# Reading a Nanobody Interface One Mutation at a Time

The target is a gene transfer agent family protein from the Rhizobium/Agrobacterium group; the sequence here may be one domain of it. Gene transfer agents are phage-like particles that carry DNA between bacteria.

Target sequence: MTPPKSLGEVTLPFGDGEYTFNLTWELACSWERDNGRSLFSTFNQMVQARAAMLIDIRSILHLGLVGGGMTPIEATSKVKTWVENRPIAESMPTVLTVVESFLFGTDKDVDTADG

The binding site is mostly helical. Phe43, Val47, Met92, Pro93, Leu96 and Phe104 make it greasy, Arg50 and Glu100 add opposite charges, and acidic Asp109 lies in a nearby loop.

The binder is a nanobody, which meets its target through three loops, CDR1 to CDR3. Numbering is sequential along each chain.

Starting nanobody: QVQLVESGGGLVQAGGSLRLSCAASGRTSSLHLMGWFRQAQGKEREFVATISLIVDFTYYTNSVKGRFTISRDDATNTVYLQMNSLKPEDTAIYYCAAARRLNVFYPEQQSVYNYWGQGTQVTVSS

Structure prediction before any mutation:
């Protein structure tokens, strides 16, 4: 009933804090154009293989941060520090959630204790 | 809110089969993953199997591969665990669990799952 928020917006632990990612329609289209691959197909491949290409992890998280409001220069710096210079296993759940949020939407988090 | 109700547990002889069911009700459209954990007396709860509700994905712990099959029925919001070739070490309380996010990299971690059922006892006699 309330107006929808941005479909792909999600706030996640990342690096040194929590950051907003928002892989917008325009950014997702740009990603597909630049990479020559379907984002949906890439997501399915990540799920099936339980793996992701390093360049996809980097590019998707970068675009998500930009869509979430970070400048491109800041996003590049954050991705270098917290993706490229860290064990990649730390970024794999994050990249999956960013794409999942774009493809399937998100529910708002509620202020409740875990049940 | 999501409620999970397990059924189908019971007593069976080694080598036998059982089928567990987990029916989900409430805000089930938010669920992306459903699975099964089990807890034997005196042991920690351990992962058994999980299935995605939104994509083609299943994952099993090594000790049940080839013997257990997880499946789903979208029309009834129910997930099934078909357990064949049961062994006494499969004796446990089996819990259904569900998650709002599809965490396929670490689907065996209990923290992935937001909702839990009450459990159903499976006893495999020798």
């Amino acid at each position: 009933m309330t107006p929808p928020k941005s479909l792909g917006e999600v706030t996640l632990p990342f690096g040194d804090g929590e950051y907003t990612f928002n892989l917008t329609w325009e950014l997702a289209c740009s990603w597909e154009r630049d990479n020559g691959r379907s984002l949906f197909s890439t997501f399915n491949q990540m799920v099936q293989a339980r793996a992701a290409m390093l360049i996809d992890i980097r590019s998707i998280l970068h675009l998500g941060l930009v869509g979430g409001g970070m400048t491109p220069i800041e996003a590049t710096s954050k991705v270098k520090t917290w993706v490229e210079n860290r064990p990649i296993a730390e970024s794999m759940p994050t990249v999956l959630t960013v794409v999942e949020s774009f493809l399937f939407g998100t529910d708002k988090d509620v202020d409740t204790a875990d049940g | 809110q999501v409620q999970l109700v397990e059924s189908g547990g019971g007593l069976v002889q080694a080598g036998g089969s059982l089928r567990l069911s987990c029916a989900a009700s409430g805000r089930t459209s938010s669920l992306h993953l459903m699975g099964w954990f089990r807890q034997a007396q005196g042991k920690e709860r351990e992962f058994v199997a999980t299935i995605s509700l939104i994509v083609d994905f299943t994952y099993y712990t090594n000790s049940v591969k080839g013997r257990f099959t997880i499946s789903r029925d979208d029309a009834t919001n129910t997930v099934y665990l078909q357990m064949n070739s049961l062994k006494p070490e499969d004796t446990a309380i089996y819990y259904c669990a569900a998650a709002r996010r599809l965490n396929v990299f670490y689907p065996e971690q209990q923290s992935v799952y937001n909702y839990w059922g009450q459990g159903t006892q499976v006893t495999v006699s020798s």

In the starting model, the binder's His32 (CDR1) hydrogen-bonds to target Glu100, Val55 and Phe57 (CDR2) pack on Val47, and Phe105 (CDR3) covers a patch from Arg50 to Leu96. Structures and outcomes alike are computed, not measured: each effect on binding is inferred from how a structure prediction model rated the interface.

## I54V, R100T, L102S and Y106L

What happens when CDR2 position 54 gets slightly smaller, and CDR3 trades an arginine, a leucine and a tyrosine for threonine, serine and leucine?

Result: predicted affinity rises, and this variant becomes the best design so far. Leu102 packed on target Phe43 and made a backbone hydrogen bond to Glu100. Ser102 gives up the packing, keeps that bond and adds a second one to Glu100, which plausibly suits a charged residue. Val54 now reaches Phe43 as well as Phe104, while Leu106 loses Tyr106's contact with Pro93. The four mutations came together, so none earns the credit alone.

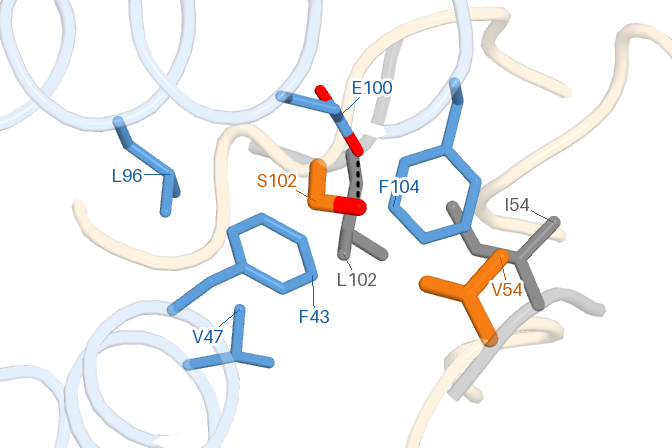
Close-up of L102S and I54V near target Phe43, Val47, Leu96, Glu100 and Phe104, with the old side chains gray, the new ones orange and the target's residues blue. Each close-up shows one of several predicted models, with close polar atoms joined by dashes; the description keeps to bonds found in a majority of the models.

## R27E, D56N, N103G and Y115H

Can one variant reverse a charge in CDR1, remove one in CDR2, and change two CDR3 residues?

Result: predicted affinity falls far, and the best design so far stays. Arg27 had packed on target Val110, Asp56 had made a backbone hydrogen bond to Gln48, and Tyr115 had hydrogen-bonded to Asp114. The model finds no trustworthy placement for the variant, so there are no new contacts to read. Glu27 may be repelled by the acidic residues nearby, but the four mutations cannot be separated.

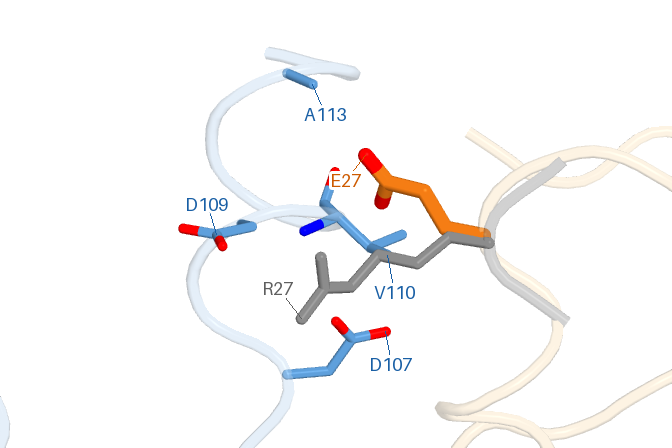
Close-up of R27E, laid onto the earlier design's pose, with target Asp107, Asp109, Val110 and Ala113.

## H32S, V55F, T100N and V104F

Would bulkier phenylalanines in CDR2 and CDR3 help, alongside a smaller CDR1 residue and an asparagine at 100?

Result: predicted affinity falls far, and the variant is set aside. His32 had bonded to target Glu100, Val55 had packed on Phe43, Asn44 and Val47, and Val104 had packed on Val47 and Arg50. None of this can be traced in the variant, whose binding position is unresolved. The added bulk may not fit, though losing His32 could matter equally.

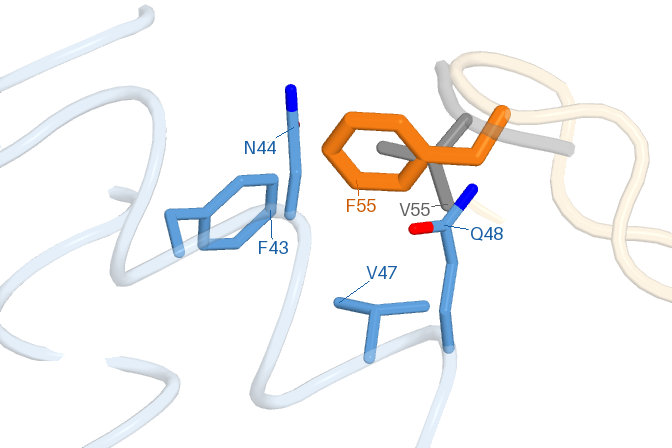
Close-up of V55F, laid onto the earlier design's pose, with target Phe43, Asn44, Val47 and Gln48.

## P107L

What does a single swap of proline for leucine do in CDR3?

Result: predicted affinity rises, and this variant becomes the best design so far. Position 107 itself only grazes target Arg50, before and after. The differences are in its neighbors: Tyr59 gains a hydrogen bond to Arg50 and Leu106 now packs on Pro93, while Phe105 loses its backbone hydrogen bond to Arg50. Leucine lacks proline's rigid ring, so the loop may settle differently, but the contacts don't prove it.

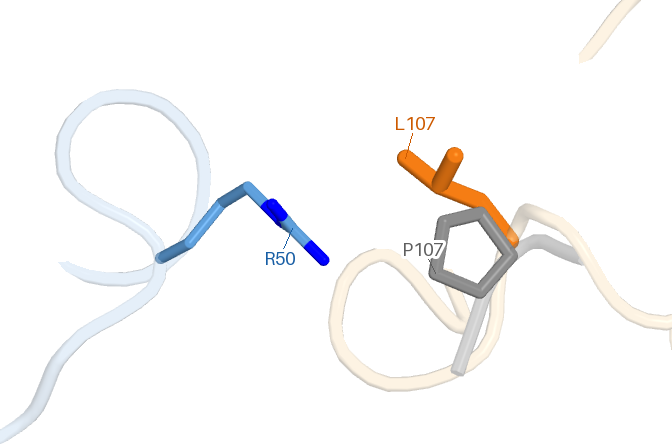
Close-up of P107L with target Arg50.

## R27S, S29Y, V55P and F105E

How does the interface take two CDR1 changes, a proline in CDR2 and a negative charge at CDR3 position 105?

Result: predicted affinity falls far, and the best design so far is kept. Arg27 had formed a salt bridge with target Asp109, Val55 had packed on Phe43, Asn44 and Val47, and Phe105 had covered Arg50, Ala51, Met92, Pro93 and Leu96. The variant has no reliable pose. A charged Glu105 probably suits that largely greasy patch poorly, yet the other mutations may share the blame.

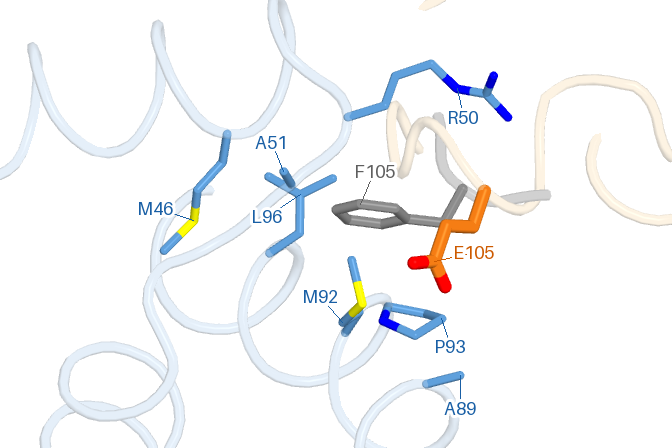
Close-up of F105E, laid onto the earlier design's pose, with target Met46, Arg50, Ala51, Ala89, Met92, Pro93 and Leu96.

## V104E

Could a glutamate replace valine at CDR3 position 104?

Result: predicted affinity falls far, this time from one mutation, and the variant is dropped. Val104 packed on target Val47 and Arg50 and made a backbone hydrogen bond to Arg50. Glu104 touches Val47 and Leu96 instead, and the bond is gone. No salt bridge to Arg50 appears in its place, so the likely cost is a charge set against greasy residues.

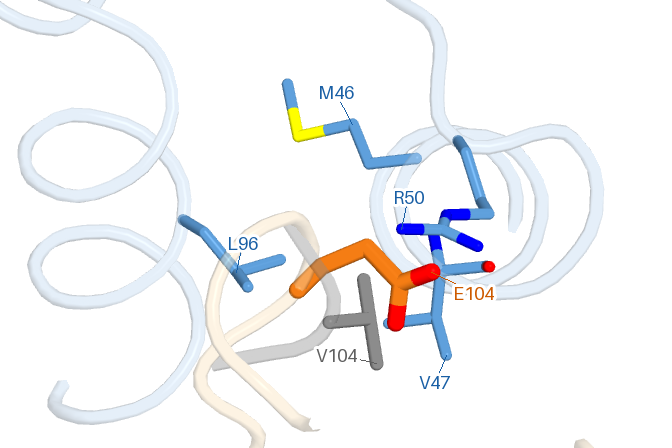
Close-up of V104E with target Met46, Val47, Arg50 and Leu96.

## S29P, H32R, V55F and S102N

Do a proline and an arginine in CDR1, a phenylalanine in CDR2 and an asparagine in CDR3 work together?

Result: predicted affinity falls far, and the best design so far stands. Individual contacts look respectable: Arg32 forms a salt bridge with target Glu100, Phe55 packs on Phe40, Phe43, Asn44 and Val47, and Asn102 keeps both hydrogen bonds to Glu100. But the whole binder shifts, losing Arg27's salt bridge with Asp109 and Asp56's backbone bond to Gln48. The contacts don't show which mutation is responsible.

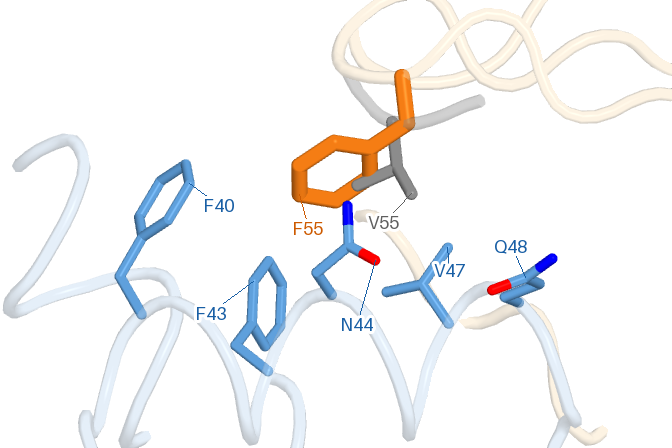
Close-up of V55F with target Phe40, Phe43, Asn44, Val47 and Gln48.

## S102Y

Would a large aromatic ring do better than serine at CDR3 position 102?

Result: predicted affinity falls far, and serine stays. Ser102 bonded to target Glu100 twice, once through its backbone. Tyr102 keeps only the backbone bond, while packing on Phe43, Val47, Glu100 and Phe104. Meanwhile Val55 loses Phe43 and Asn44, and Arg27 loses its salt bridge with Asp109. The ring is probably too big to fit without disturbing its neighbors.

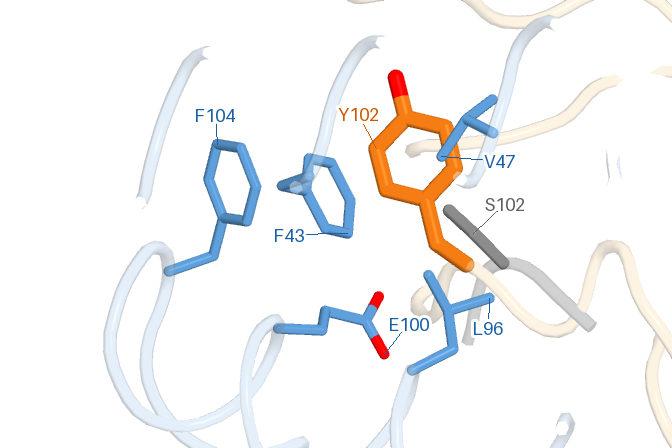
Close-up of S102Y with target Phe43, Val47, Leu96, Glu100 and Phe104.

## V55F, S102V, F105Y and L106R

What if CDR2 gains a ring while CDR3 takes a valine, a tyrosine and an arginine?

Result: predicted affinity falls far, and the variant goes no further. Before, Ser102 held target Glu100, Phe105 covered the patch from Arg50 to Leu96, and Leu106 packed on Pro93. The variant's pose is too uncertain to replace that picture. Val102 cannot hydrogen-bond through its side chain, which may contribute, but the mutations remain entangled.

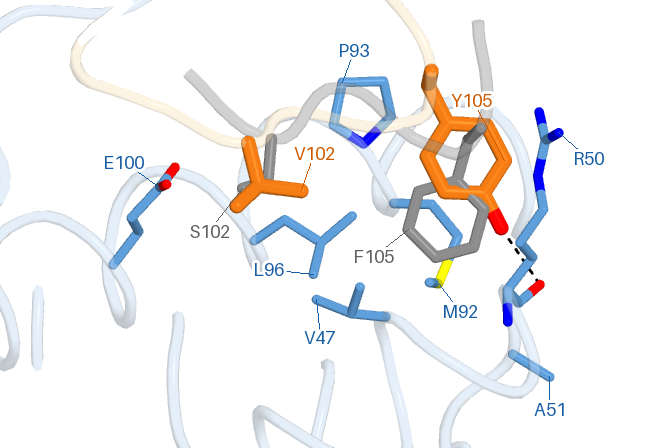
Close-up of F105Y and S102V with target Val47, Arg50, Ala51, Met92, Pro93, Leu96 and Glu100.

## V54S, F57Y, S102P and L106K

Can CDR2 and CDR3 both become more polar, with a proline at 102?

Result: predicted affinity falls far, and the best design so far remains. Val54 had packed on target Phe43 and Phe104, Phe57 on Val47, Gln48 and Arg50, and Leu106 on Pro93. No dependable arrangement emerges for the variant. Polar Ser54 and charged Lys106 may suit those greasy neighbors less well, but no one mutation can be singled out.

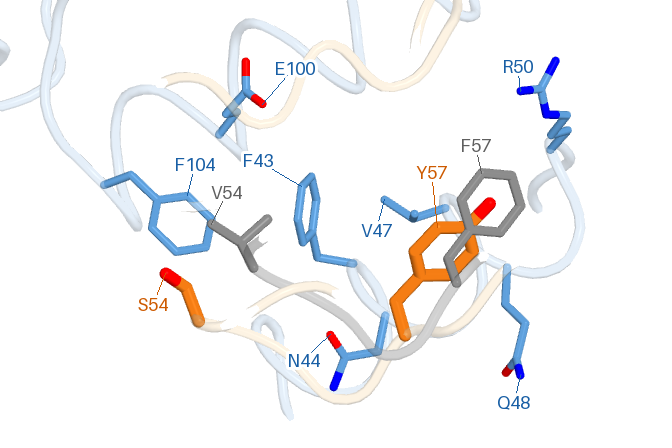
Close-up of F57Y and V54S with target Phe43, Asn44, Val47, Gln48, Arg50, Glu100 and Phe104.

## F105Q

Is the aromatic ring at CDR3 position 105 essential, or will a polar glutamine do?

Result: predicted affinity holds about level, so the best design so far is unchanged. Phe105 packed on target Arg50, Ala51, Met92, Pro93 and Leu96. Gln105 packs only on Arg50 and Met92, but its side chain hydrogen-bonds to the backbone of Arg50. That new bond may offset the lost greasy contact.

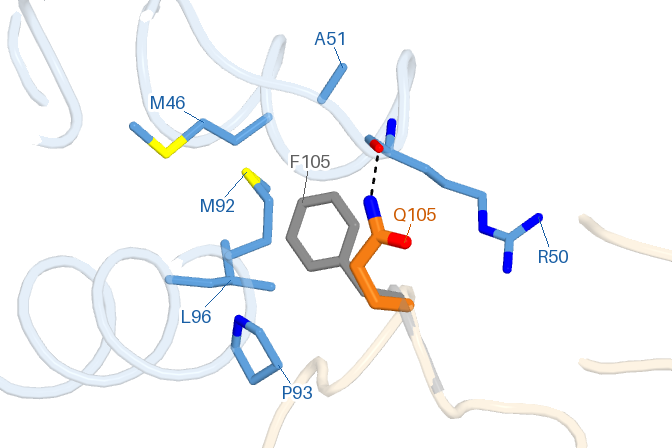
Close-up of F105Q with target Met46, Arg50, Ala51, Met92, Pro93 and Leu96.

## R27Y

Does CDR1 position 27 need its positive charge?

Result: predicted affinity barely moves, and the arginine is retained. Arg27 packed on target Asp109 and formed a salt bridge with it. Tyr27 instead packs on Pro3 and Asp107 and hydrogen-bonds to Asp107. One polar link to an acidic residue seems to stand in for another.

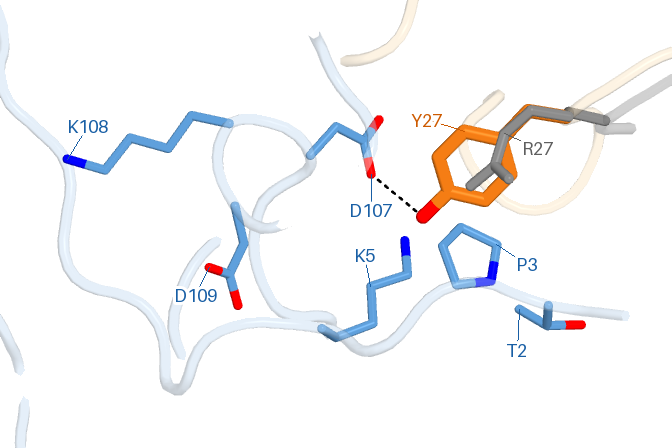
Close-up of R27Y with target Thr2, Pro3, Lys5, Asp107, Lys108 and Asp109.

## S102L

What if position 102 returns to the leucine of the starting design?

Result: predicted affinity falls far, and the variant is rejected. Leu102 packs on target Phe43 and Glu100 and keeps the backbone bond to Glu100, but the second bond is lost. Val55 also loses Asn44 and Val47, and Arg27 its salt bridge, despite a new hydrogen bond from Thr100 to Asp107. Greasy leucine probably serves charged Glu100 less well than serine does.

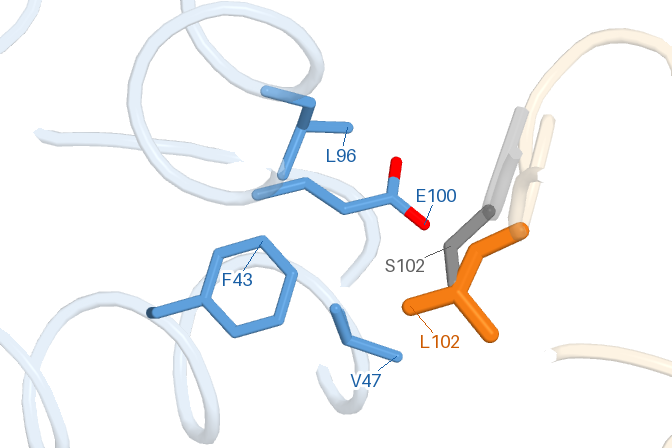
Close-up of S102L with target Phe43, Val47, Leu96 and Glu100.

## V104W

If a charge is a poor fit at position 104, what about a large, greasy tryptophan?

Result: predicted affinity falls far, and valine keeps its place. Val104 had packed on target Val47 and Arg50, with a backbone bond to Arg50. With Trp104 the model no longer commits to a binding position. Sheer size is the likely problem.

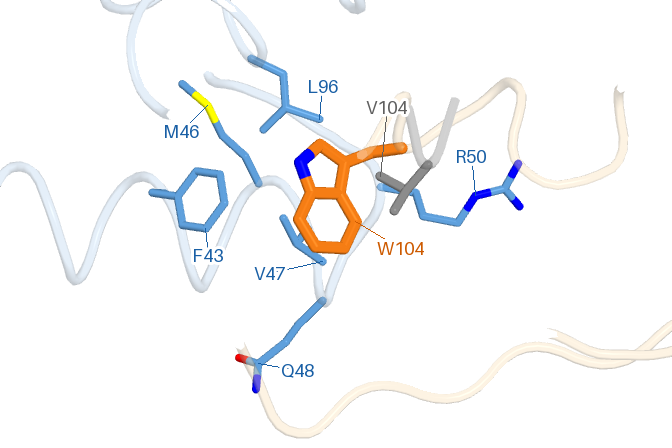
Close-up of V104W, laid onto the earlier design's pose, with target Phe43, Met46, Val47, Gln48, Arg50 and Leu96.

## H32R, S102F, V104I and F105Y

Can four contact residues change at once, two of them only modestly?

Result: predicted affinity falls far, and the best design so far holds. His32 and Ser102 had both bonded to target Glu100, while Val104 and Phe105 had packed around Arg50. The variant yields no clear pose. Bulky Phe102 is a plausible culprit, but V104I and F105Y are never tested alone.

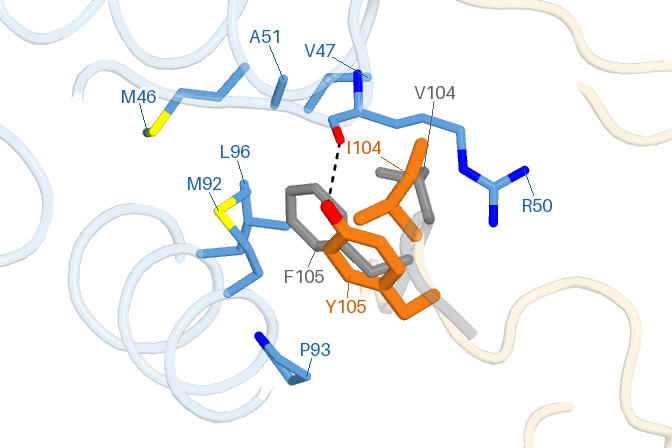
Close-up of F105Y and V104I with target Met46, Val47, Arg50, Ala51, Met92, Pro93 and Leu96.

## The final design

The overall best is the P107L variant, which also carries I54V, R100T, L102S and Y106L. Its predicted affinity is far above the starting design's, though the modelled interface earns only moderate confidence.

Final nanobody: QVQLVESGGGLVQAGGSLRLSCAASGRTSSLHLMGWFRQAQGKEREFVATISLVVDFTYYTNSVKGRFTISRDDATNTVYLQMNSLKPEDTAIYYCAAATRSNVFLLEQQSVYNYWGQGTQVTVSS

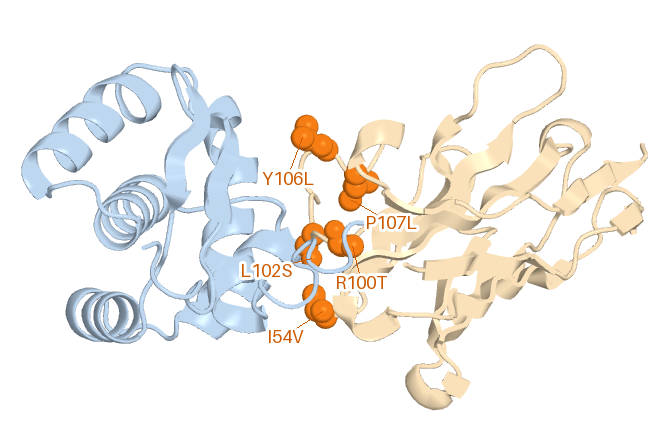
The whole final complex, with the target pale blue, the binder pale orange and the side chains that differ from the start as orange spheres.

## What this target wants from a binder

The predictions favor a small, polar serine at binder position 102, facing target Glu100: tyrosine and leucine each cost a lot there on their own. At 104, beside Val47 and Arg50, they favor valine, since glutamate and tryptophan each fail alone.

Positions 27 and 105 are more forgiving. Arginine or tyrosine at 27 can engage the acidic loop, and phenylalanine or glutamine at 105 can work beside Arg50. Glutamate at either position appears only in failed combinations. Leucine at 107 is favored over proline, for reasons the contacts leave open.

Other lessons are weaker. His32, Val54, Val55, Phe57 and Leu106 all make contacts worth keeping, but their replacements were tested only in groups. Phenylalanine at 55 fails in every combination tried, which is a reason for caution, not proof. Overall, the predictions advise against bulk at 102, charge or great bulk at 104, and changing many contact residues at once.